# Recognition of bacterial hemerythrin by a helical minibinder

A tyrosine, with its aromatic face and hydrogen-bonding hydroxyl, stands among acidic side chains and histidines on the helical surface of bacterial hemerythrin. This protein is the target of a 68-residue binder with two helices. All structures and binding outcomes here come from computation, not experiment.

Target sequence: MASLVWSDDFATKVFEIDVQHKTLFTMVNELDHAMQHGKGKQFLGKLLSDLVHYTKSHFETEERFMREHGYPGYDEHKEKHDKMTRKVLDVQKEFESGNAHLTLGVMVFLQNWLTEHILKTDLRFGQFLGRKDSPRQAAAG

Starting binder: QHLTPEIRRILERMIRETQALQRAARRRIRYLQRNGGDSARAQQRIQVLRKTLEALKKREQVYRKELQ

Modelled complex:
Amino acid sequence: MASLVWSDDFATKVFEIDVQHKTLFTMVNELDHAMQHGKGKQFLGKLLSDLVHYTKSHFETEERFMREHGYPGYDEHKEKHDKMTRKVLDVQKEFESGNAHLTLGVMVFLQNWLTEHILKTDLRFGQFLGRKDSPRQAAAG
Amino acid sequence: QHLTPEIRRILERMIRETQALQRAARRRIRYLQRNGGDSARAQQRIQVLRKTLEALKKREQVYRKELQ
């Protein structure tokens, strides 16, 4: 399966968020590599647990930034975060069942969700923050 | 257990990428410390970067152990 490759198309231009997204790419790629290398379930379980934990921390960071800046899209964005959180917890449970097909489908789901979420929703938040930090906005404030 | 040349190359690439992210995070923390002052937003961003740095260090240690 092809690894996630970072490009500037994913850049929100919020440094802290972009570093977190690159870290998520690394962790998803790590899980994919470990799965394809045939690593045991204990190893894969630890990777998935670390990915789930970091994903929740990342969502918390974005949601905090959105609230602090009065982002009008907060409720819709948080709903997507909550849905994803439920799904990664379900993935963790399903992985414990040992079904190899579900594990492969999990990787496709994680990759597609992460890239689509960044391109369709996180970029909008980044654009909103860029408008607030523009020279015109700074002069007004 | 069976490190093929391909798997070794992938792990080495992951280490390099992880190290680059660590350097970027450290540079940003120093920037925020020098230019953000004591503002709550700057301190929150520093905390985010420190948590990410901890996660990246953990990933690097895992990759290095797999290369052993």

Mutations are always in the binder, and each trial is compared with the parent sequence, the best design up to that point.

1. Histidine 2 to asparagine, arginine 45 to leucine, alanine 55 to phenylalanine and leucine 56 to tyrosine are set against the parent sequence, and predicted binding is far inferior. No reliable complex emerges. Leucine cannot keep the salt bridge from binder Arg45 to target Glu16, and the new rings may crowd target Tyr54 and Thr23, but their effects cannot be separated.

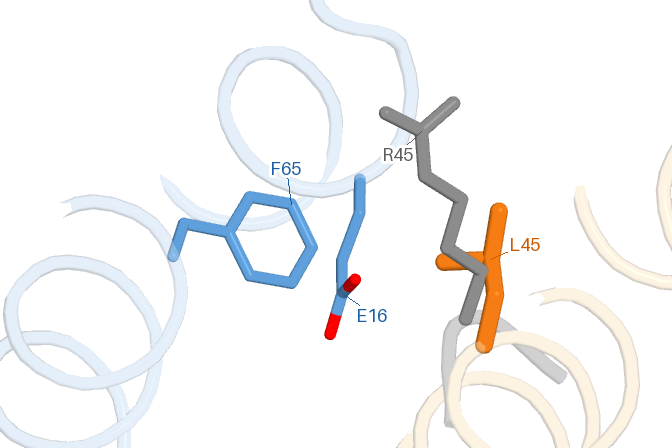
Arginine 45 to leucine beside target Glu16 and Phe65, with the old side chain gray, the new one orange and target residues blue. Throughout, dashed lines are the polar contacts of just the one model drawn; only those that persist from model to model count as bonds in the text.

2. In this trial, leucine 11 to isoleucine, leucine 21 to aspartate, leucine 32 to isoleucine and leucine 56 to valine render the binder much less sticky in the model. Its placement becomes uncertain. In the parent sequence, Leu21 rests against target Lys22 and Leu56 against target Thr23, and shorter replacements may leave both uncovered.

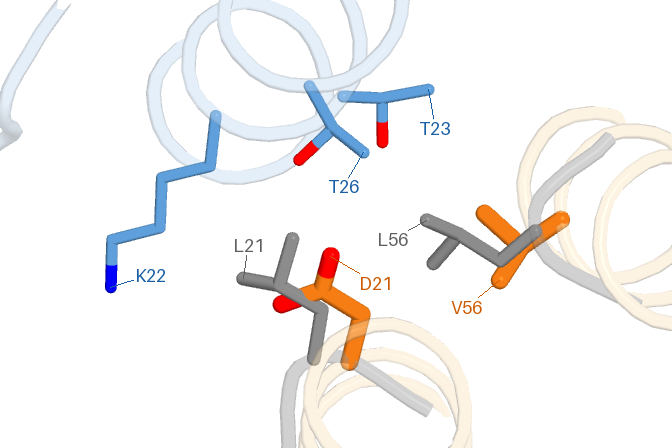
Leucine 21 to aspartate and leucine 56 to valine near target Lys22, Thr23 and Thr26.

3. Consider glutamine 1 to arginine, leucine 11 to phenylalanine, arginine 41 to glutamine and arginine 45 to glutamine, which together greatly worsen predicted binding. Binder Gln45 still touches target Glu16 but loses the salt bridge and the contact with target Phe65, while Gln41 only grazes target His69. The binder also shifts, so the lost charge pair is just one possible cause.

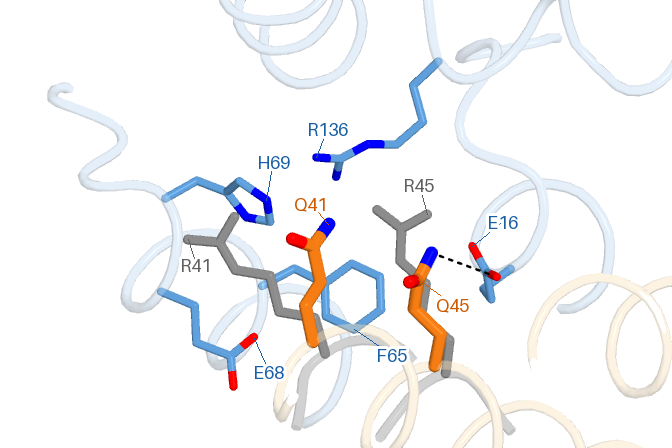
Arginine 45 to glutamine and arginine 41 to glutamine near target Glu16, Phe65 and His69.

4. With arginine 28 to glutamate installed, the design is expected to prove an inferior binder. This first-helix position still lies against target Phe15, but trades a salt bridge with target Glu16 for one with target Arg136. The trade seems a poor one, perhaps because it brings a negative charge near Glu16.

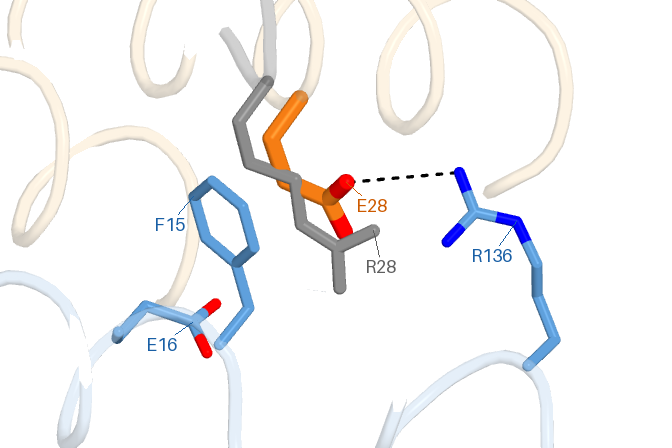
Arginine 28 to glutamate with target Phe15, Glu16 and Arg136.

5. A variant with leucine 11 to alanine, alanine 24 to leucine, leucine 56 to serine and lysine 58 to tyrosine is compared with the parent sequence, and its computed binding is far inferior. The model finds no dependable arrangement. Tyrosine cannot reproduce the salt bridge from binder Lys58 to target Asp50, and serine offers target Thr23 little nonpolar surface. Either could contribute.

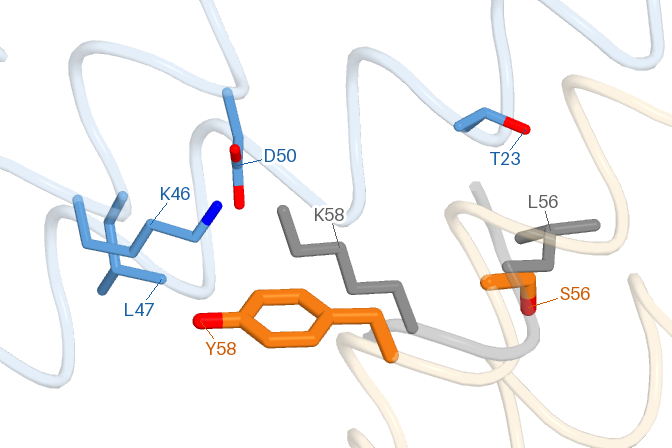
Lysine 58 to tyrosine and leucine 56 to serine near target Thr23, Lys46 and Asp50.

6. Here alanine 25 to valine makes the binder stickier toward the target, as modelled. The alanine has no lasting contact, whereas valine reaches from the first helix to target Val19, which binder Thr52 now also meets. The added methyl groups probably fill a nonpolar gap. Val25 enters the parent sequence.

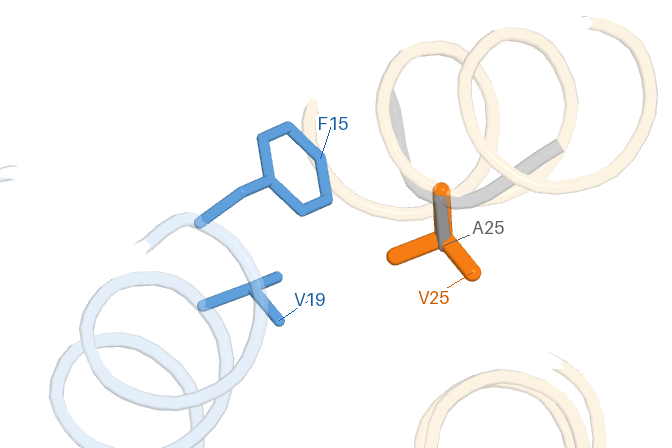
Alanine 25 to valine beside target Phe15 and Val19.

7. Consider leucine 56 to threonine, which sharply worsens predicted binding. Leucine sits against target Thr23 from the second helix, while the shorter, more polar threonine scarcely reaches it. This single mutation suggests that nonpolar bulk matters here, in keeping with the earlier variants bearing valine or serine.

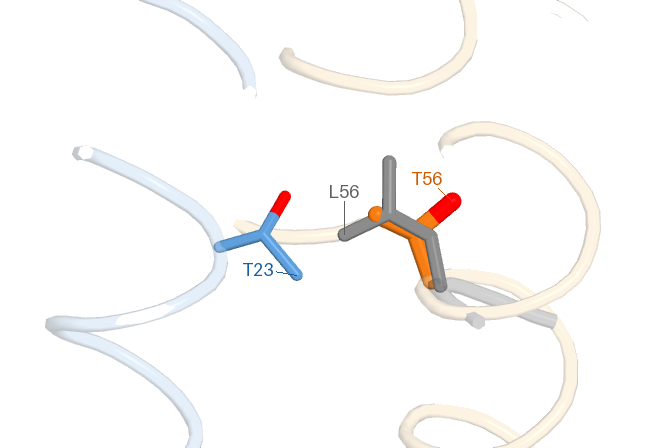
Leucine 56 to threonine opposite target Thr23.

8. With isoleucine 7 to glutamine, arginine 28 to tyrosine, arginine 45 to tyrosine and tyrosine 63 to asparagine installed, the design is predicted to be a far inferior binder. Its position on the target is unresolved. Both arginines that pair with target Glu16 are gone, a plausible cause, although the parent's contacts with target His37 and Glu30 are also at stake.

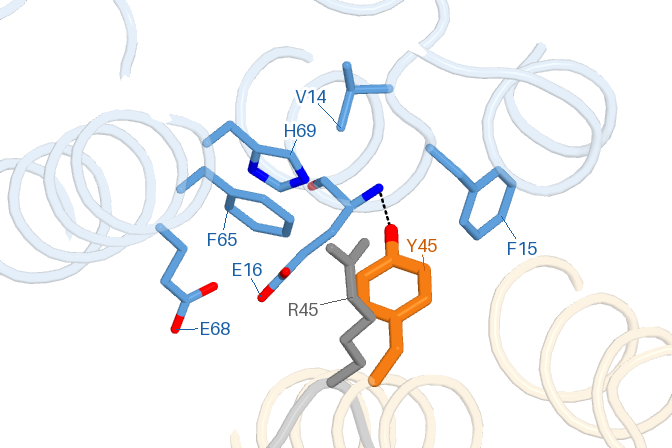
Arginine 45 to tyrosine near target Phe15, Glu16 and Phe65.

9. Leucine 11 to lysine, leucine 21 to phenylalanine, arginine 28 to tyrosine and arginine 45 to glutamine are weighed against the parent sequence, and modelled binding is far inferior. No trustworthy complex forms. Target Glu16 again loses its arginine partners, and a rigid ring may fit against target Lys22 less well than leucine does.

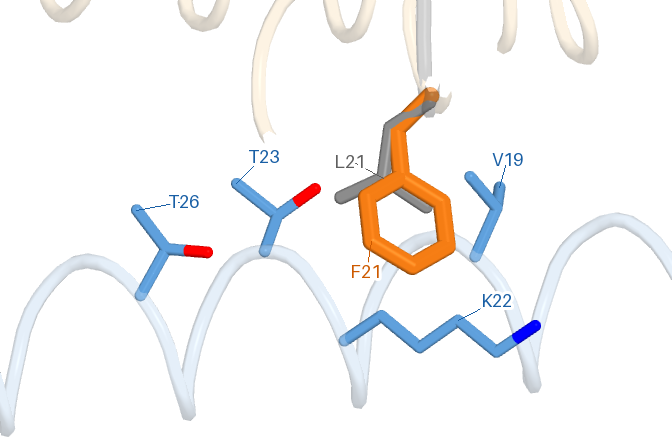
Leucine 21 to phenylalanine, overlaid on the parent's placement, near target Val19, Lys22, Thr23 and Thr26.

10. In this trial, glutamate 66 to alanine renders the binder much less sticky by prediction. The glutamate, near the end of the second helix, lies against target Phe43, while alanine makes no persistent contact. That packing alone hardly explains so large an effect, and attraction to nearby target Lys39 may also matter.

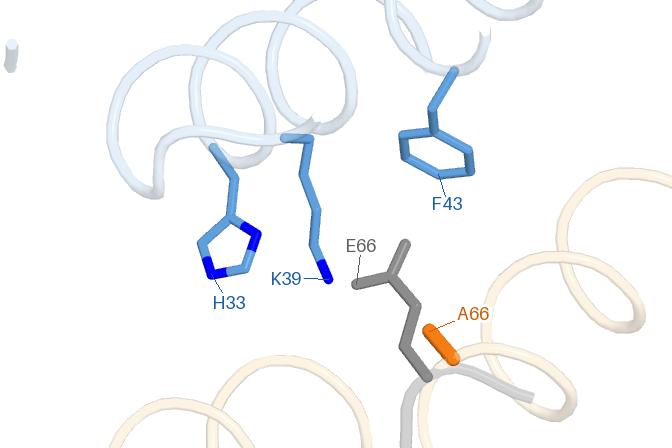
Glutamate 66 to alanine near target His33, Lys39 and Phe43.

11. Consider isoleucine 7 to glutamate, which improves computed binding. Early in the first helix, isoleucine meets only target His37, whereas glutamate lies against His33 as well. A longer side chain ending in a carboxylate plausibly suits these polar rings. Glu7 is carried forward.

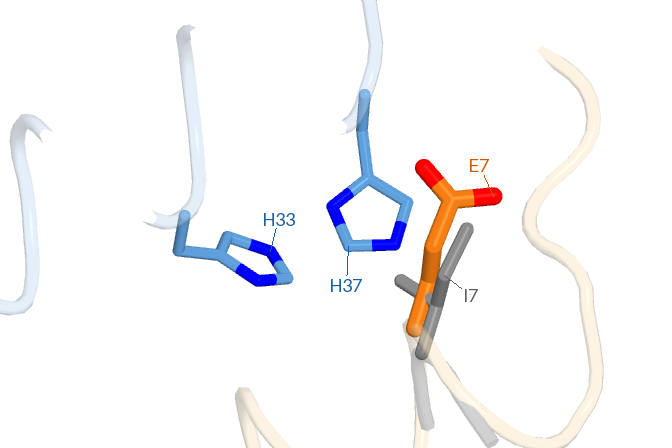
Isoleucine 7 to glutamate beside target His33 and His37.

12. With leucine 32 to phenylalanine, arginine 41 to methionine, glutamine 44 to histidine and lysine 58 to arginine installed, the model yields an inferior binder. Binder Phe32 settles against target Glu16, His44 hydrogen-bonds to target Arg64, and Arg58 keeps the salt bridge to target Asp50. Met41 loosens the contact with target His69, but overall the contacts do not explain the decline.

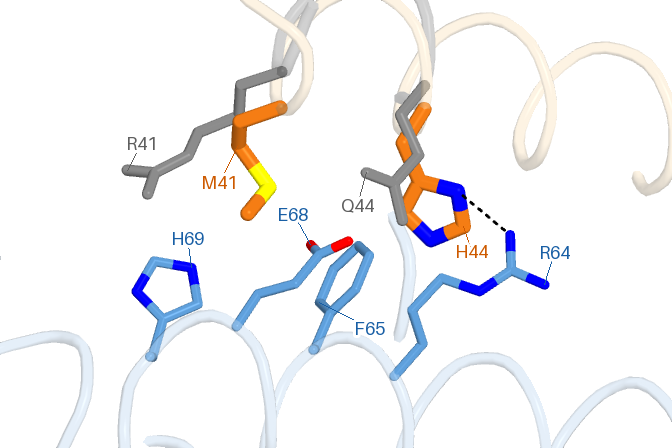
Glutamine 44 to histidine and arginine 41 to methionine near target Arg64, Phe65, Glu68 and His69.

13. The glutamate 7 to glutamine variant is set against the parent sequence, and its predicted binding is inferior. Glutamine keeps target His37 but loses His33. Since the two side chains are nearly the same size, the advantage of glutamate probably comes from its charge more than its length.

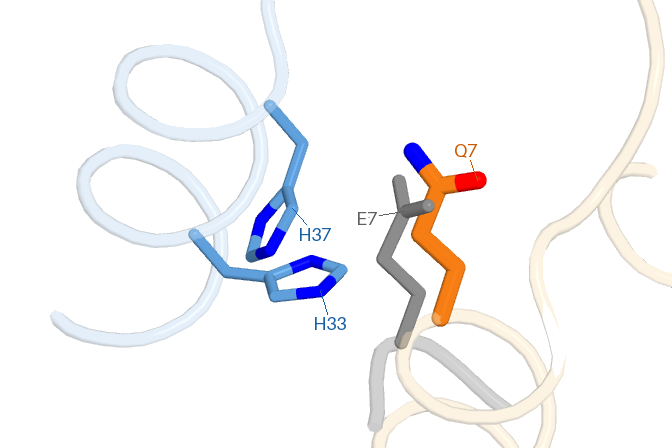
Glutamate 7 to glutamine beside target His33 and His37.

14. Here arginine 59 to isoleucine leaves the binder far less sticky in the calculation. From the second helix, the arginine lies along target Met27 and forms salt bridges with target Glu30 and Asp50. Isoleucine has neither the reach nor the charge, and the binder can no longer be placed reliably, suggesting that Arg59 is an anchor.

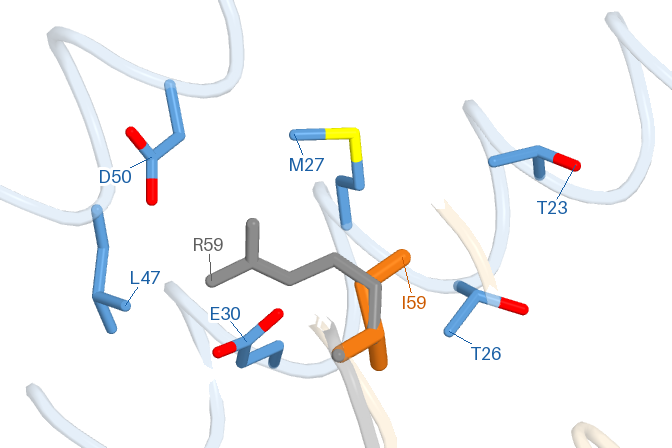
Arginine 59 to isoleucine, overlaid on the parent's placement, near target Met27, Glu30 and Asp50.

15. Consider isoleucine 10 to leucine, glutamate 12 to arginine, threonine 52 to aspartate and tyrosine 63 to serine, which jointly improve predicted binding. Binder Asp52 gives up target Val19 but keeps the hydrogen bond to target Tyr54 and adds one to target Gln20. Binder Leu10 only brushes target His33, Arg12 has no stable contact, and Ser63 loses tyrosine's hydrogen bond to target Glu30. Elsewhere, binder Gln1 and Glu7 gain hydrogen bonds to target His37, as does binder Arg13 to target Ser3. These polar gains may outweigh the losses, but no mutation can be credited alone. All four join the parent sequence.

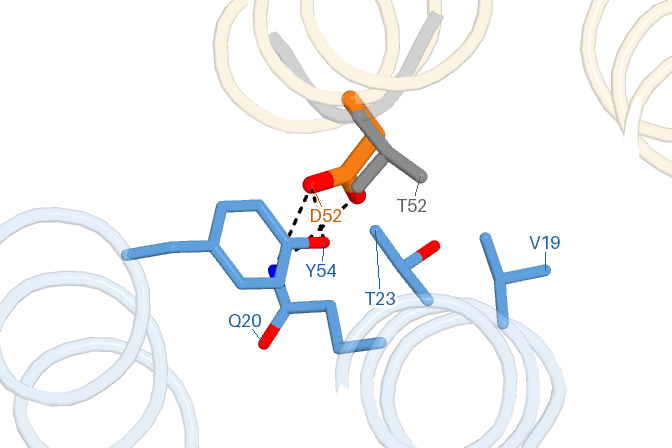
Threonine 52 to aspartate among target Val19, Gln20, Thr23 and Tyr54.

16. With arginine 41 to methionine installed, the design is expected to prove a roughly equivalent binder. The arginine by now only skims target Glu68, and methionine makes no regular contact, so this position appears peripheral. The parent sequence keeps Arg41.

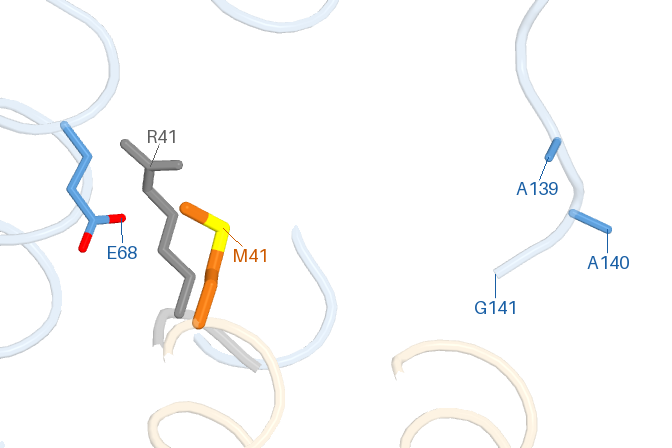
Arginine 41 to methionine near target Glu68 and the target's C-terminal residues.

The best design is that of trial 15, predicted to bind far better than the start. It carries Glu7, Leu10, Arg12, Val25, Asp52 and Ser63.

Final binder: QHLTPEERRLLRRMIRETQALQRAVRRRIRYLQRNGGDSARAQQRIQVLRKDLEALKKREQVSRKELQ

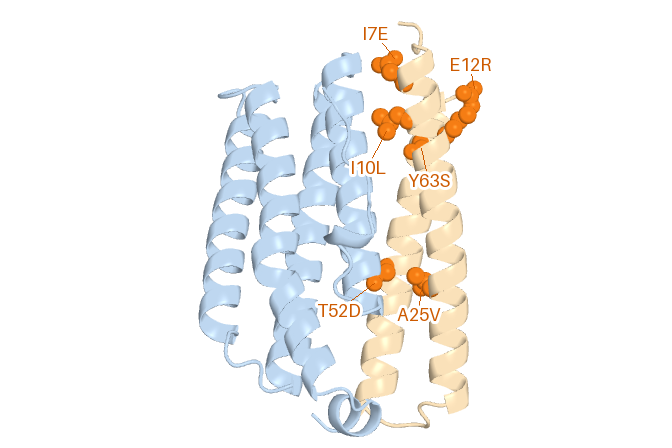
The final complex, with the target pale blue, the binder pale orange and side chains that differ from the start as orange spheres.

The predictions favor a binder that answers the target's acidic residues with long, positive side chains. Binder Arg59 spans target Glu30 and Asp50, with Lys58 alongside, while binder Arg28 and Arg45 pair with target Glu16. Single mutations support Arg28 and Arg59, whereas Arg45 and Lys58 change only in groups.

Between these charges, the predictions favor nonpolar side chains: binder Val25 against target Phe15 and Val19, and binder Leu56 against target Thr23. At the ends of the interface they favor glutamates, with binder Glu7 beside target His33 and His37, and binder Glu66 forming a salt bridge to target Lys39 in the final complex. Binder Asp52 links target Tyr54 and Gln20, though its separate value is untested.

The changes to avoid, by these predictions, are reversing the charge at binder position 28, removing it at 7 or 59, and shortening the side chain at 56 or 66.